Variants of a minibinder against UPF0235 protein Ga0061063_1888

The target was UPF0235 protein Ga0061063_1888 from Pseudomonadota.

Target sequence: MKTWLAVQDGTLRITLYVQPGARKTELAGEHDGALKIRLAAPPVDGKANAALVLWLAEALGVPRRCVCLVSGERSRNKLLVVDAPITADEVVARLAG

Starting binder sequence: SDYELDEMLAAYMRVAEAYEEGELTPEAVLRTARRMRRLYRAAPESIKEDFRHAFEQFRPVAMRYLEKVGREDLADEVSLYR

The two are predicted to dock like this:
Amino acid sequence: MKTWLAVQDGTLRITLYVQPGARKTELAGEHDGALKIRLAAPPVDGKANAALVLWLAEALGVPRRCVCLVSGERSRNKLLVVDAPITADEVVARLAG
Amino acid sequence: SDYELDEMLAAYMRVAEAYEEGELTPEAVLRTARRMRRLYRAAPESIKEDFRHAFEQFRPVAMRYLEKVGREDLADEVSLYR
């Protein structure tokens, strides 16, 4: 199990370290146990957060409504919850290959 | 070079955060500009555009701050090609 991924009560919890202002959105390894993402969105929290939720939903192949930012709205360290019928192994395959 | 791009983006984030918190100083802006220029100049040609893009995100924040504090005289110091 990856340090950035946990299963709790049937949902998946993903810890991200976000670097906004990038030219392209891309995963960039890990930072202090979080999954690092360079995000092509300005560092205005509302826009960066919306772009992140959309990106994760698309990367995991789940509806956007299944992905929620639950902590770190104004922080580089963000906790997202995914409530969808996918497994931890599928998440790892789609985000870490 | 991925490490250096991380430094470039982190420098931009620190300035943007300091600006919002009211903690930015002209000295910090100039130090950051010099550091980002050095990183840009050292970047391999194949990824130099990523570094340029990061500087271009930093510069408007720096200029807005300098205007706010009456230091538009420092505009040339935050140019990528200085």
């Amino acid at each position: 199990m990856k340090t950035w991924l946990a299963v709790q009560d049937g949902t998946l919890r993903i810890t991200l370290y976000v670097q906004p202002g990038a030219r392209k959105t891309e995963l960039a390894g890990e930072h202090d146990g979080a999954l690092k993402i360079r995000l092509a969105a300005p560092p205005v929290d509302g826009k960066a957060n919306a772009a992140l939720v959309l990106w994760l939903a698309e990367a995991l192949g789940v509806p956007r409504r299944c992905v929620c930012l639950v902590s770190g709205e104004r922080s580089r360290n963000k906790l997202l919850v995914v409530d969808a019928p996918i497994t931890a192994d599928e998440v790892v395959a789609r985000l870490a290959g | 070079s991925d490490y250096e791009l991380d430094e470039m983006l982190a420098a931009y984030m620190r300035v943007a955060e300091a600006y919002e918190e009211g903690e930015l100083t002209p000295e910090a802006v100039l130090r950051t500009a010099r550091r980002m220029r050095r990183l840009y100049r050292a970047a391999p040609e194949s990824i130099k555009e990523d570094f340029r893009h990061a500087f271009e995100q930093f510069r408007p924040v720096a200029m807005r701050y300098l205007e706010k504090v009456g230091r538009e005289d420092l505009a040339d110091e935050v140019s990528l090609y200085r």

Every structure and outcome below reflects a computed view of the interface, not a laboratory measurement.

Trial 1 made the swaps L9→Y and A10→S in binder helix 1. Per the model, the pair probably impaired recognition of the target, and it was dropped. Both swaps added a hydroxyl group, and tyrosine also added bulk. Neither the start nor the variant could be placed reliably on the target, so no contacts explained the decline.

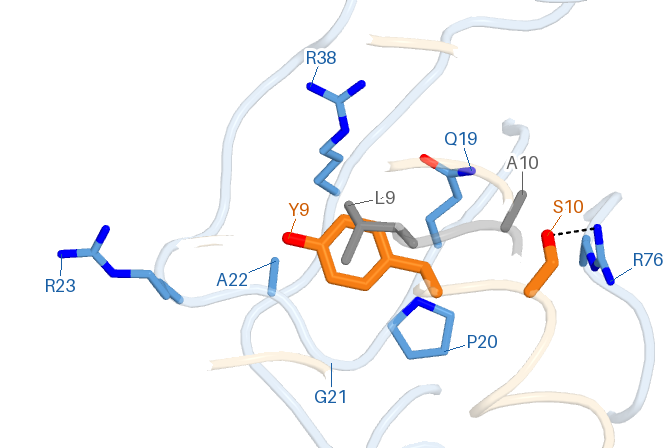
Binder swaps L9→Y and A10→S, with old side chains in gray, new ones in orange, and target Q19 to R23, R38 and R76 in blue. Each close-up shows one of several predicted models, with close polar atoms joined by dashes; some don't hold up in repeat predictions, and the text doesn't count them.

Trial 2 tested L5→E in helix 1. There was reason to expect weaker binding, and L5 was retained. The swap replaced a hydrophobic side chain with a charged one, but the binding geometry was uncertain before and after, leaving the cause open.

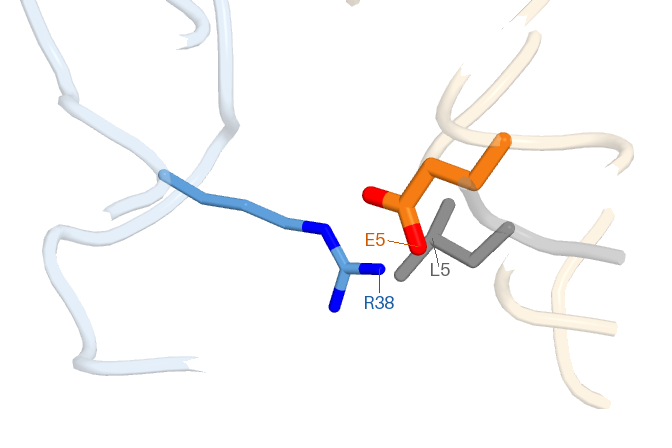
Binder swap L5→E with target R38.

Trial 3 introduced E49→D in helix 3. Once it was in the sequence, predicted affinity was essentially unchanged, and the start remained the best design so far. The shorter acid only grazed target R23, and the start offered no dependable geometry for comparison.

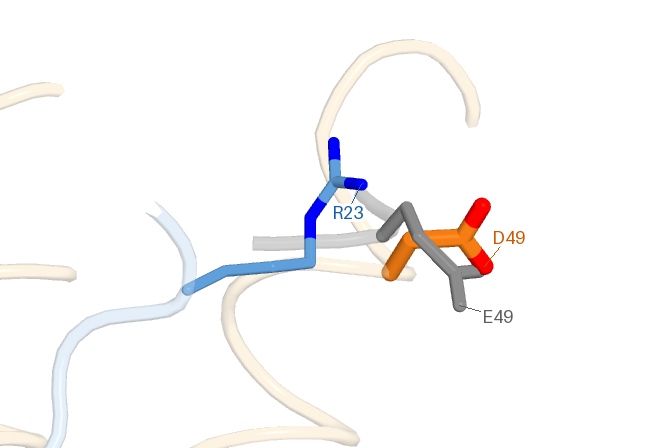
Binder swap E49→D with target R23.

Trial 4 made the swap D2→E at the beginning of helix 1. According to the model, it probably left recognition as it was, and it was not kept. Lengthening the side chain preserved its negative charge, and the binder's placement stayed unresolved.

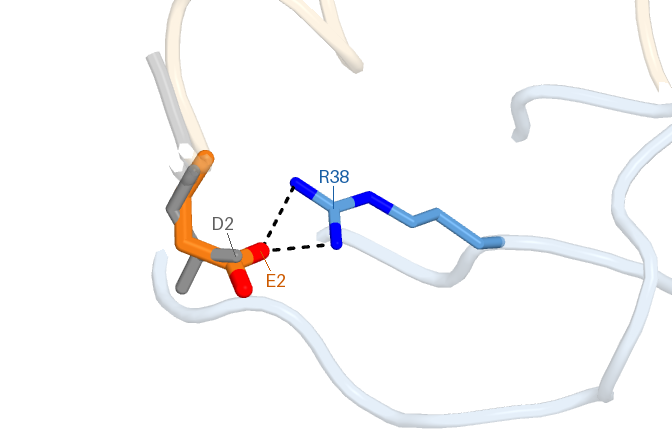
Binder swap D2→E with target R38.

Trial 5 tested Y12→L in helix 1. There was reason to expect much stronger binding, and the variant became the best design so far. The binder now took up a well-defined position, with its L12 against G21 and P43 in the target's loops. Glycine leaves the backbone open to close approach, and proline offers a nonpolar ring. Leucine plausibly fitted this surface where the larger, more polar tyrosine could not.

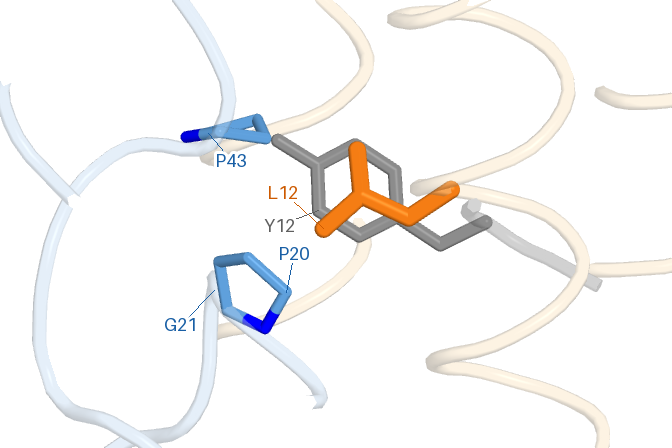
Binder swap Y12→L with target P20, G21 and P43.

Trial 6 introduced D50→R in helix 3. With it in place, predicted affinity was far lower, and D50 was retained. The aspartate had formed a salt bridge with target R23. Arginine paired with target E26 instead, but lay near the positive charge of target R38. Although binder D6 gained packing against target Q19, binder L12 lost contact with target G21, and binder E20 and H53 lost their hydrogen bonds to the target backbone at D45 and A22, respectively. The charge reversal thus appeared to disturb the interface well beyond its own site.

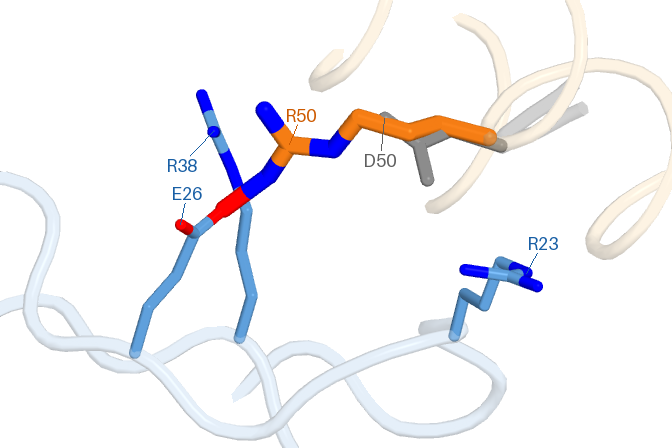
Binder swap D50→R with target R23, E26 and R38.

Trial 7 combined L9→D in helix 1 with R64→I in helix 3. Per the model, the pair probably impaired recognition severely, and neither swap was kept. Binder L9 had rested against target Q19, G21, A22 and R38, while binder R64 had formed a salt bridge with target D45. The variant could no longer be positioned with confidence. Putting a charge in a packed site and removing an ion pair could each have been costly, but their effects were not separated.

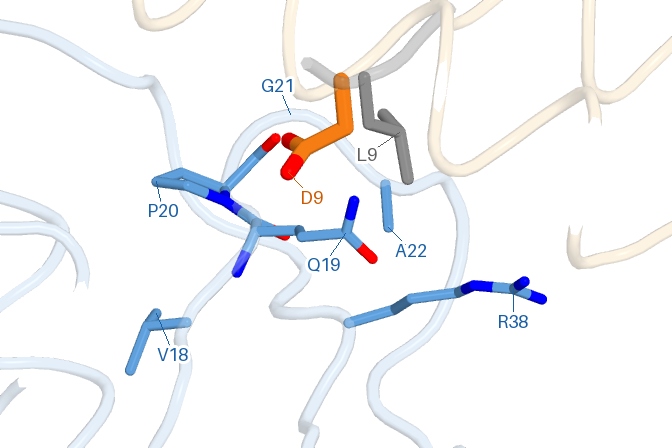
Binder swap L9→D, with the variant overlaid on the earlier design's pose, alongside target V18 to A22 and R38.

Trial 8 tested L9→F. Binding was expected to be neither stronger nor weaker, and L9 stayed. Phenylalanine preserved the packing against target Q19, A22 and R38, though not G21. Binder D6 gained a hydrogen bond to target Q19, while binder D2 lost its backbone hydrogen bond with target R38 and binder L12 lost contact with target G21. The site seemed to accept a larger hydrophobic group without rewarding it.

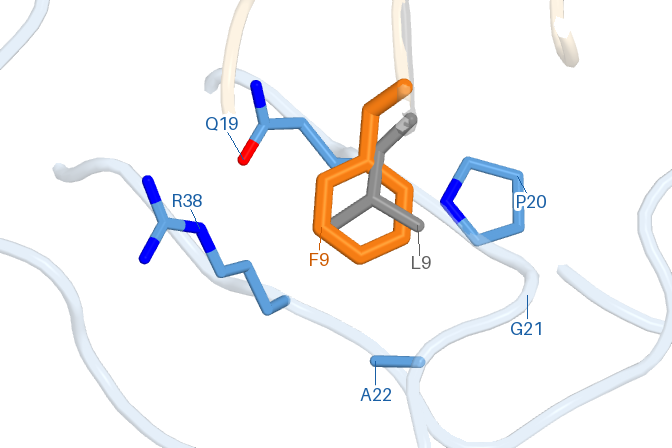
Binder swap L9→F with target Q19 to A22 and R38.

Trial 9 introduced A10→E and R14→D in helix 1. Once both were in the sequence, predicted affinity was higher, and this became the best design so far. Binder A10 had made only marginal contact with target Q19 and R76, and binder R14 had held a positive charge near that same arginine. Both new acids formed salt bridges with target R76. Binder E10 also lay against target Y17 and hydrogen-bonded to it and to target Q19. Replacing repulsion with attraction, together with these added contacts, probably outweighed the loss of binder E20's hydrogen bond to the backbone of target D45, though neither swap could be credited alone.

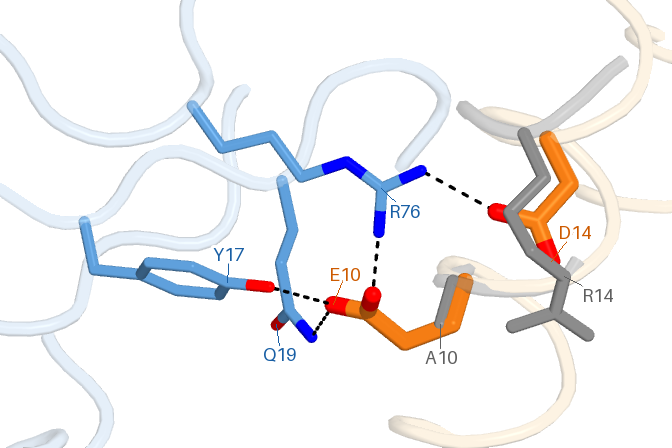
Binder swaps A10→E and R14→D with target Y17, Q19 and R76.

Trial 10 paired E17→V in helix 1 with E49→R in helix 3. In the model's view, these swaps probably impaired recognition, and they were dropped. Binder E17 had formed a salt bridge with target R76, whereas valine made no lasting contact. Binder R49 still lay against target R23, as the glutamate had, but now brought like charges together. Each swap removed an acid beside a target arginine, so either could have contributed.

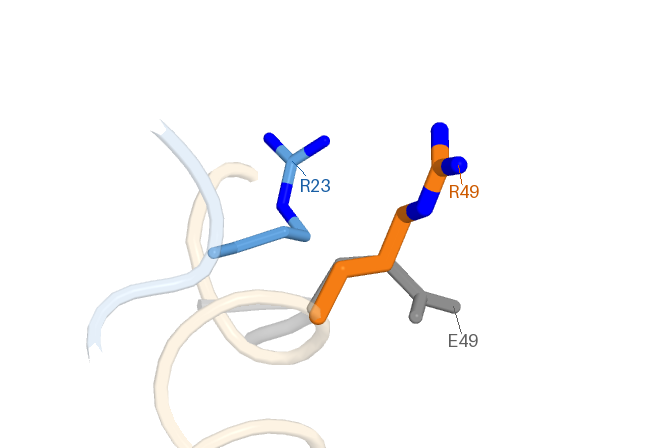
Binder swap E49→R with target R23.

Trial 11 tested D6→Q in helix 1. There was reason to expect weaker binding, and D6 was retained. The aspartate had formed salt bridges with K36 and R38 on a target strand, whereas neutral glutamine offered only a hydrogen bond to K36. Binder L5 also lost its packing against target R38. Binder E20 gained contact with target V44 and recovered its hydrogen bond to the backbone of target D45, but this apparently did not make up for the missing charge.

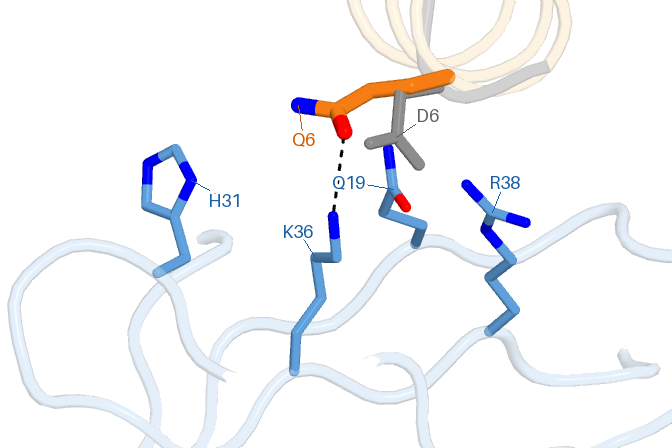
Binder swap D6→Q with target Q19, H31, K36 and R38.

Trial 12 introduced P60→K in helix 3. With this swap in the sequence, computed affinity was higher, and the variant became the best design so far. Neither residue made a persistent contact with the target, so direct contacts did not explain the gain. Proline lacks the backbone amide hydrogen that a helix normally uses, and replacing it may have steadied helix 3. Elsewhere, binder E20 gained packing against target V44 and a hydrogen bond to the backbone of target D45, although the same contacts had accompanied a decline in trial 11.

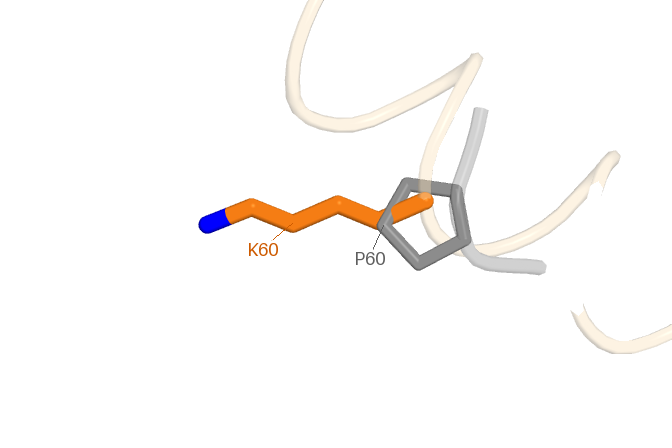
Binder swap P60→K, with no target residue near enough to be drawn.

Trial 13 combined E17→I with D50→R. Per the model, the combination probably impaired recognition, and it was not kept. At binder position 17, the salt bridge with target R76 gave way to glancing contacts with target R74 and R76. Binder position 50 again traded its salt bridge with target R23 for one with target E26, close to the like charge of target R38. Binder M13 also lost its packing against target Q19. Since D50→R had been unfavorable alone, the isoleucine's contribution remained unclear.

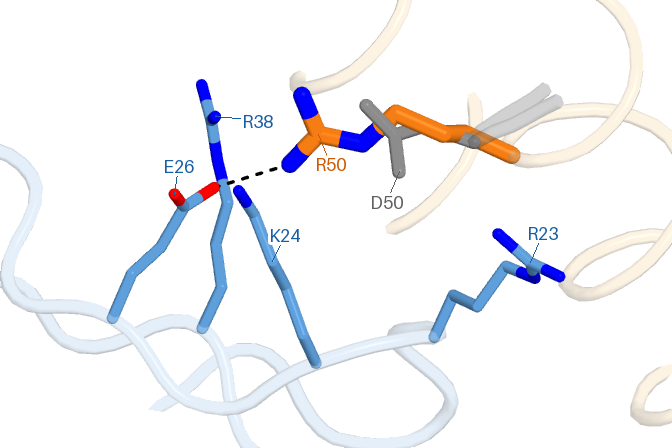
Binder swap D50→R with target R23, K24, E26 and R38.

Trial 14 tested E49→D again, now in the design carrying K60. There was reason to expect neither stronger nor weaker binding, and E49 stayed. Glutamate had both packed against target R23 and formed a salt bridge with it, while aspartate kept only the packing. That salt bridge seemed dispensable, perhaps because the negative charge remained nearby and binder D50 still paired with the same arginine.

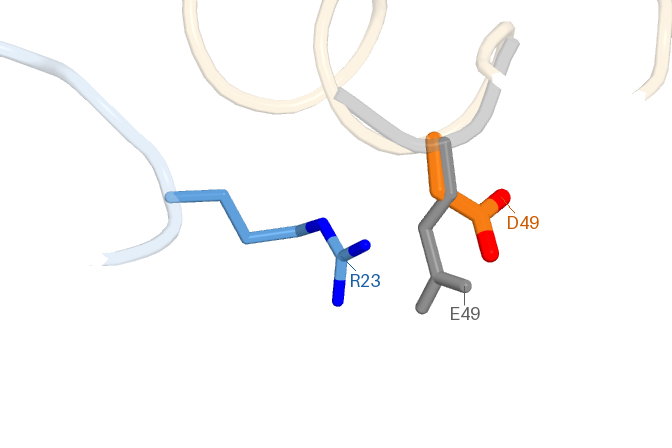
Binder swap E49→D beside target R23.

Trial 15 introduced E10→D and M13→E in helix 1. Once both were present, predicted affinity was lower, and they were dropped. Binder D10 kept the hydrogen bonds to target Y17 and Q19 and the salt bridge with target R76, and added a backbone hydrogen bond with that arginine, but no longer lay against the tyrosine. Binder E13 retained methionine's packing against target P20 and R76 but not Q19. Binder D6 gained a backbone hydrogen bond with target Q19 and packing against target K36. The packing lost at binder positions 10 and 13, or the cost of partly burying a new charge, may have outweighed these additions.

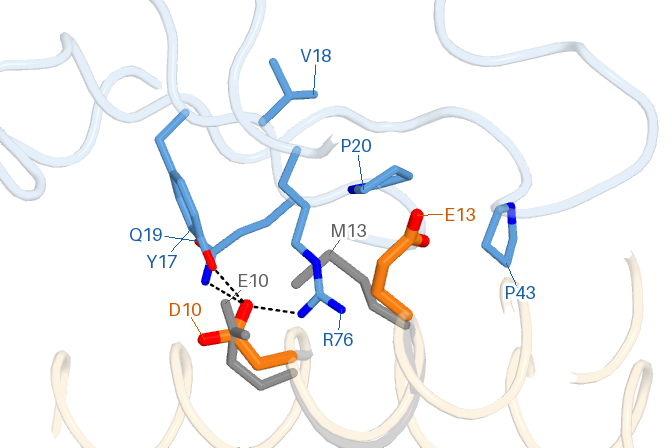
Binder swaps E10→D and M13→E with target Y17 to P20, P43 and R76.

Trial 16 made the swap D2→M. According to the model, it probably left recognition intact, and it was not carried forward. Binder D2 had formed a salt bridge and a backbone hydrogen bond with target R38, while methionine only brushed target E26 and R38. These bonds at the end of the helix apparently mattered little, possibly because binder D6 also paired with that arginine.

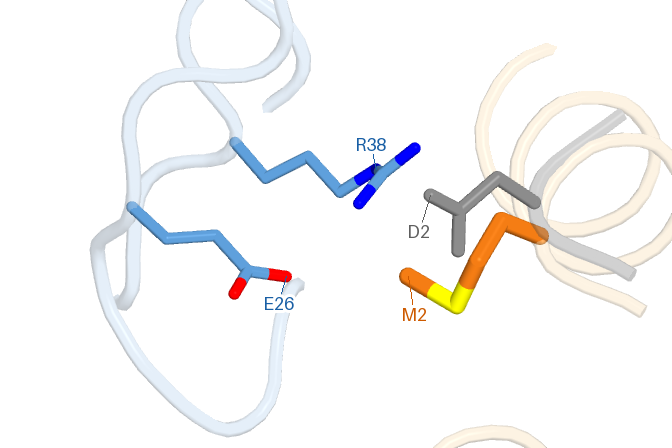
Binder swap D2→M with target E26 and R38.

Trial 17 paired L12→V in helix 1 with A54→Y in helix 3. There was reason to expect much weaker binding, and neither swap was kept. The shorter valine reached target P43 but no longer G21. Binder A54 had scarcely met target G21, whereas tyrosine lay against both G21 and A22. Binder D6 gained a hydrogen bond to target Q19, and binder L9 gained packing against target G21, so the contacts alone did not account for so large a decline. Valine's shorter reach and lower helix propensity, or crowding of the target loop by tyrosine, could have been responsible.

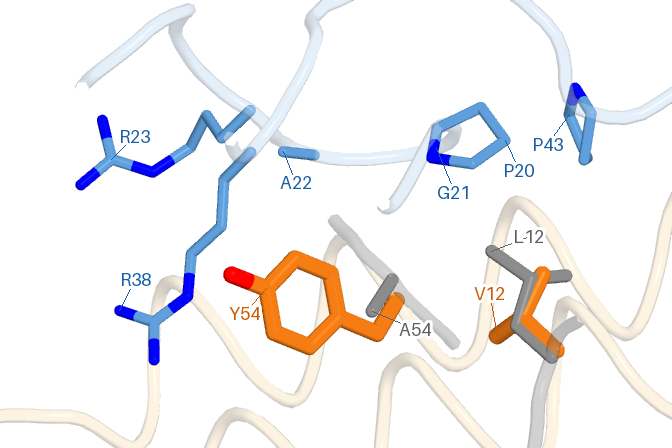
Binder swaps L12→V and A54→Y with target P20 to R23, R38 and P43.

The best design overall came from trial 12 and carried A10→E, Y12→L, R14→D and P60→K. It was predicted to bind far better than the start, through a confidently modelled interface.

Final binder sequence: SDYELDEMLEALMDVAEAYEEGELTPEAVLRTARRMRRLYRAAPESIKEDFRHAFEQFRKVAMRYLEKVGREDLADEVSLYR

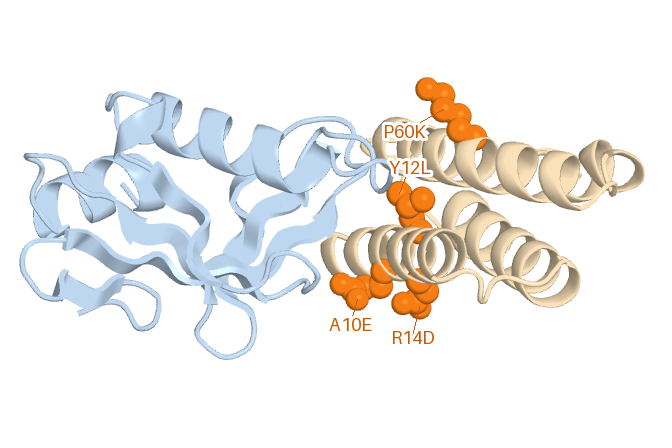
The whole final complex, with the target in pale blue, the binder in pale orange and the side chains that differ from the start as orange spheres.

Overall, the predictions favored a binder with a hydrophobic strip on helix 1, bordered by acids facing the target's basic residues. Leucine at binder position 12, against target G21 and P43, gave the largest gain. Leucine or phenylalanine suited binder position 9, and binder L5, M13 and A16 extended the packing across target R38, Q19, P20 and P43. The best-supported acids were binder D6, facing target K36 and R38, and binder D50, facing target R23. Binder E10, D14 and E17 around target R76 were also favored, though tested only in paired swaps. On helix 3, lysine was preferred to proline at position 60, and binder R64 supplied a positive partner for target D45. Binder position 2 was tolerant, and position 49 accepted either acid.

The predictions argued against tyrosine at binder position 12, neutralizing position 6, reversing the charge at position 50 and, in the starting design, placing an acid at position 5. With less certainty, because the swaps came in pairs, they also disfavored acids at binder positions 9 and 13, valine at 12, arginine at 49 and a bulky ring at 54.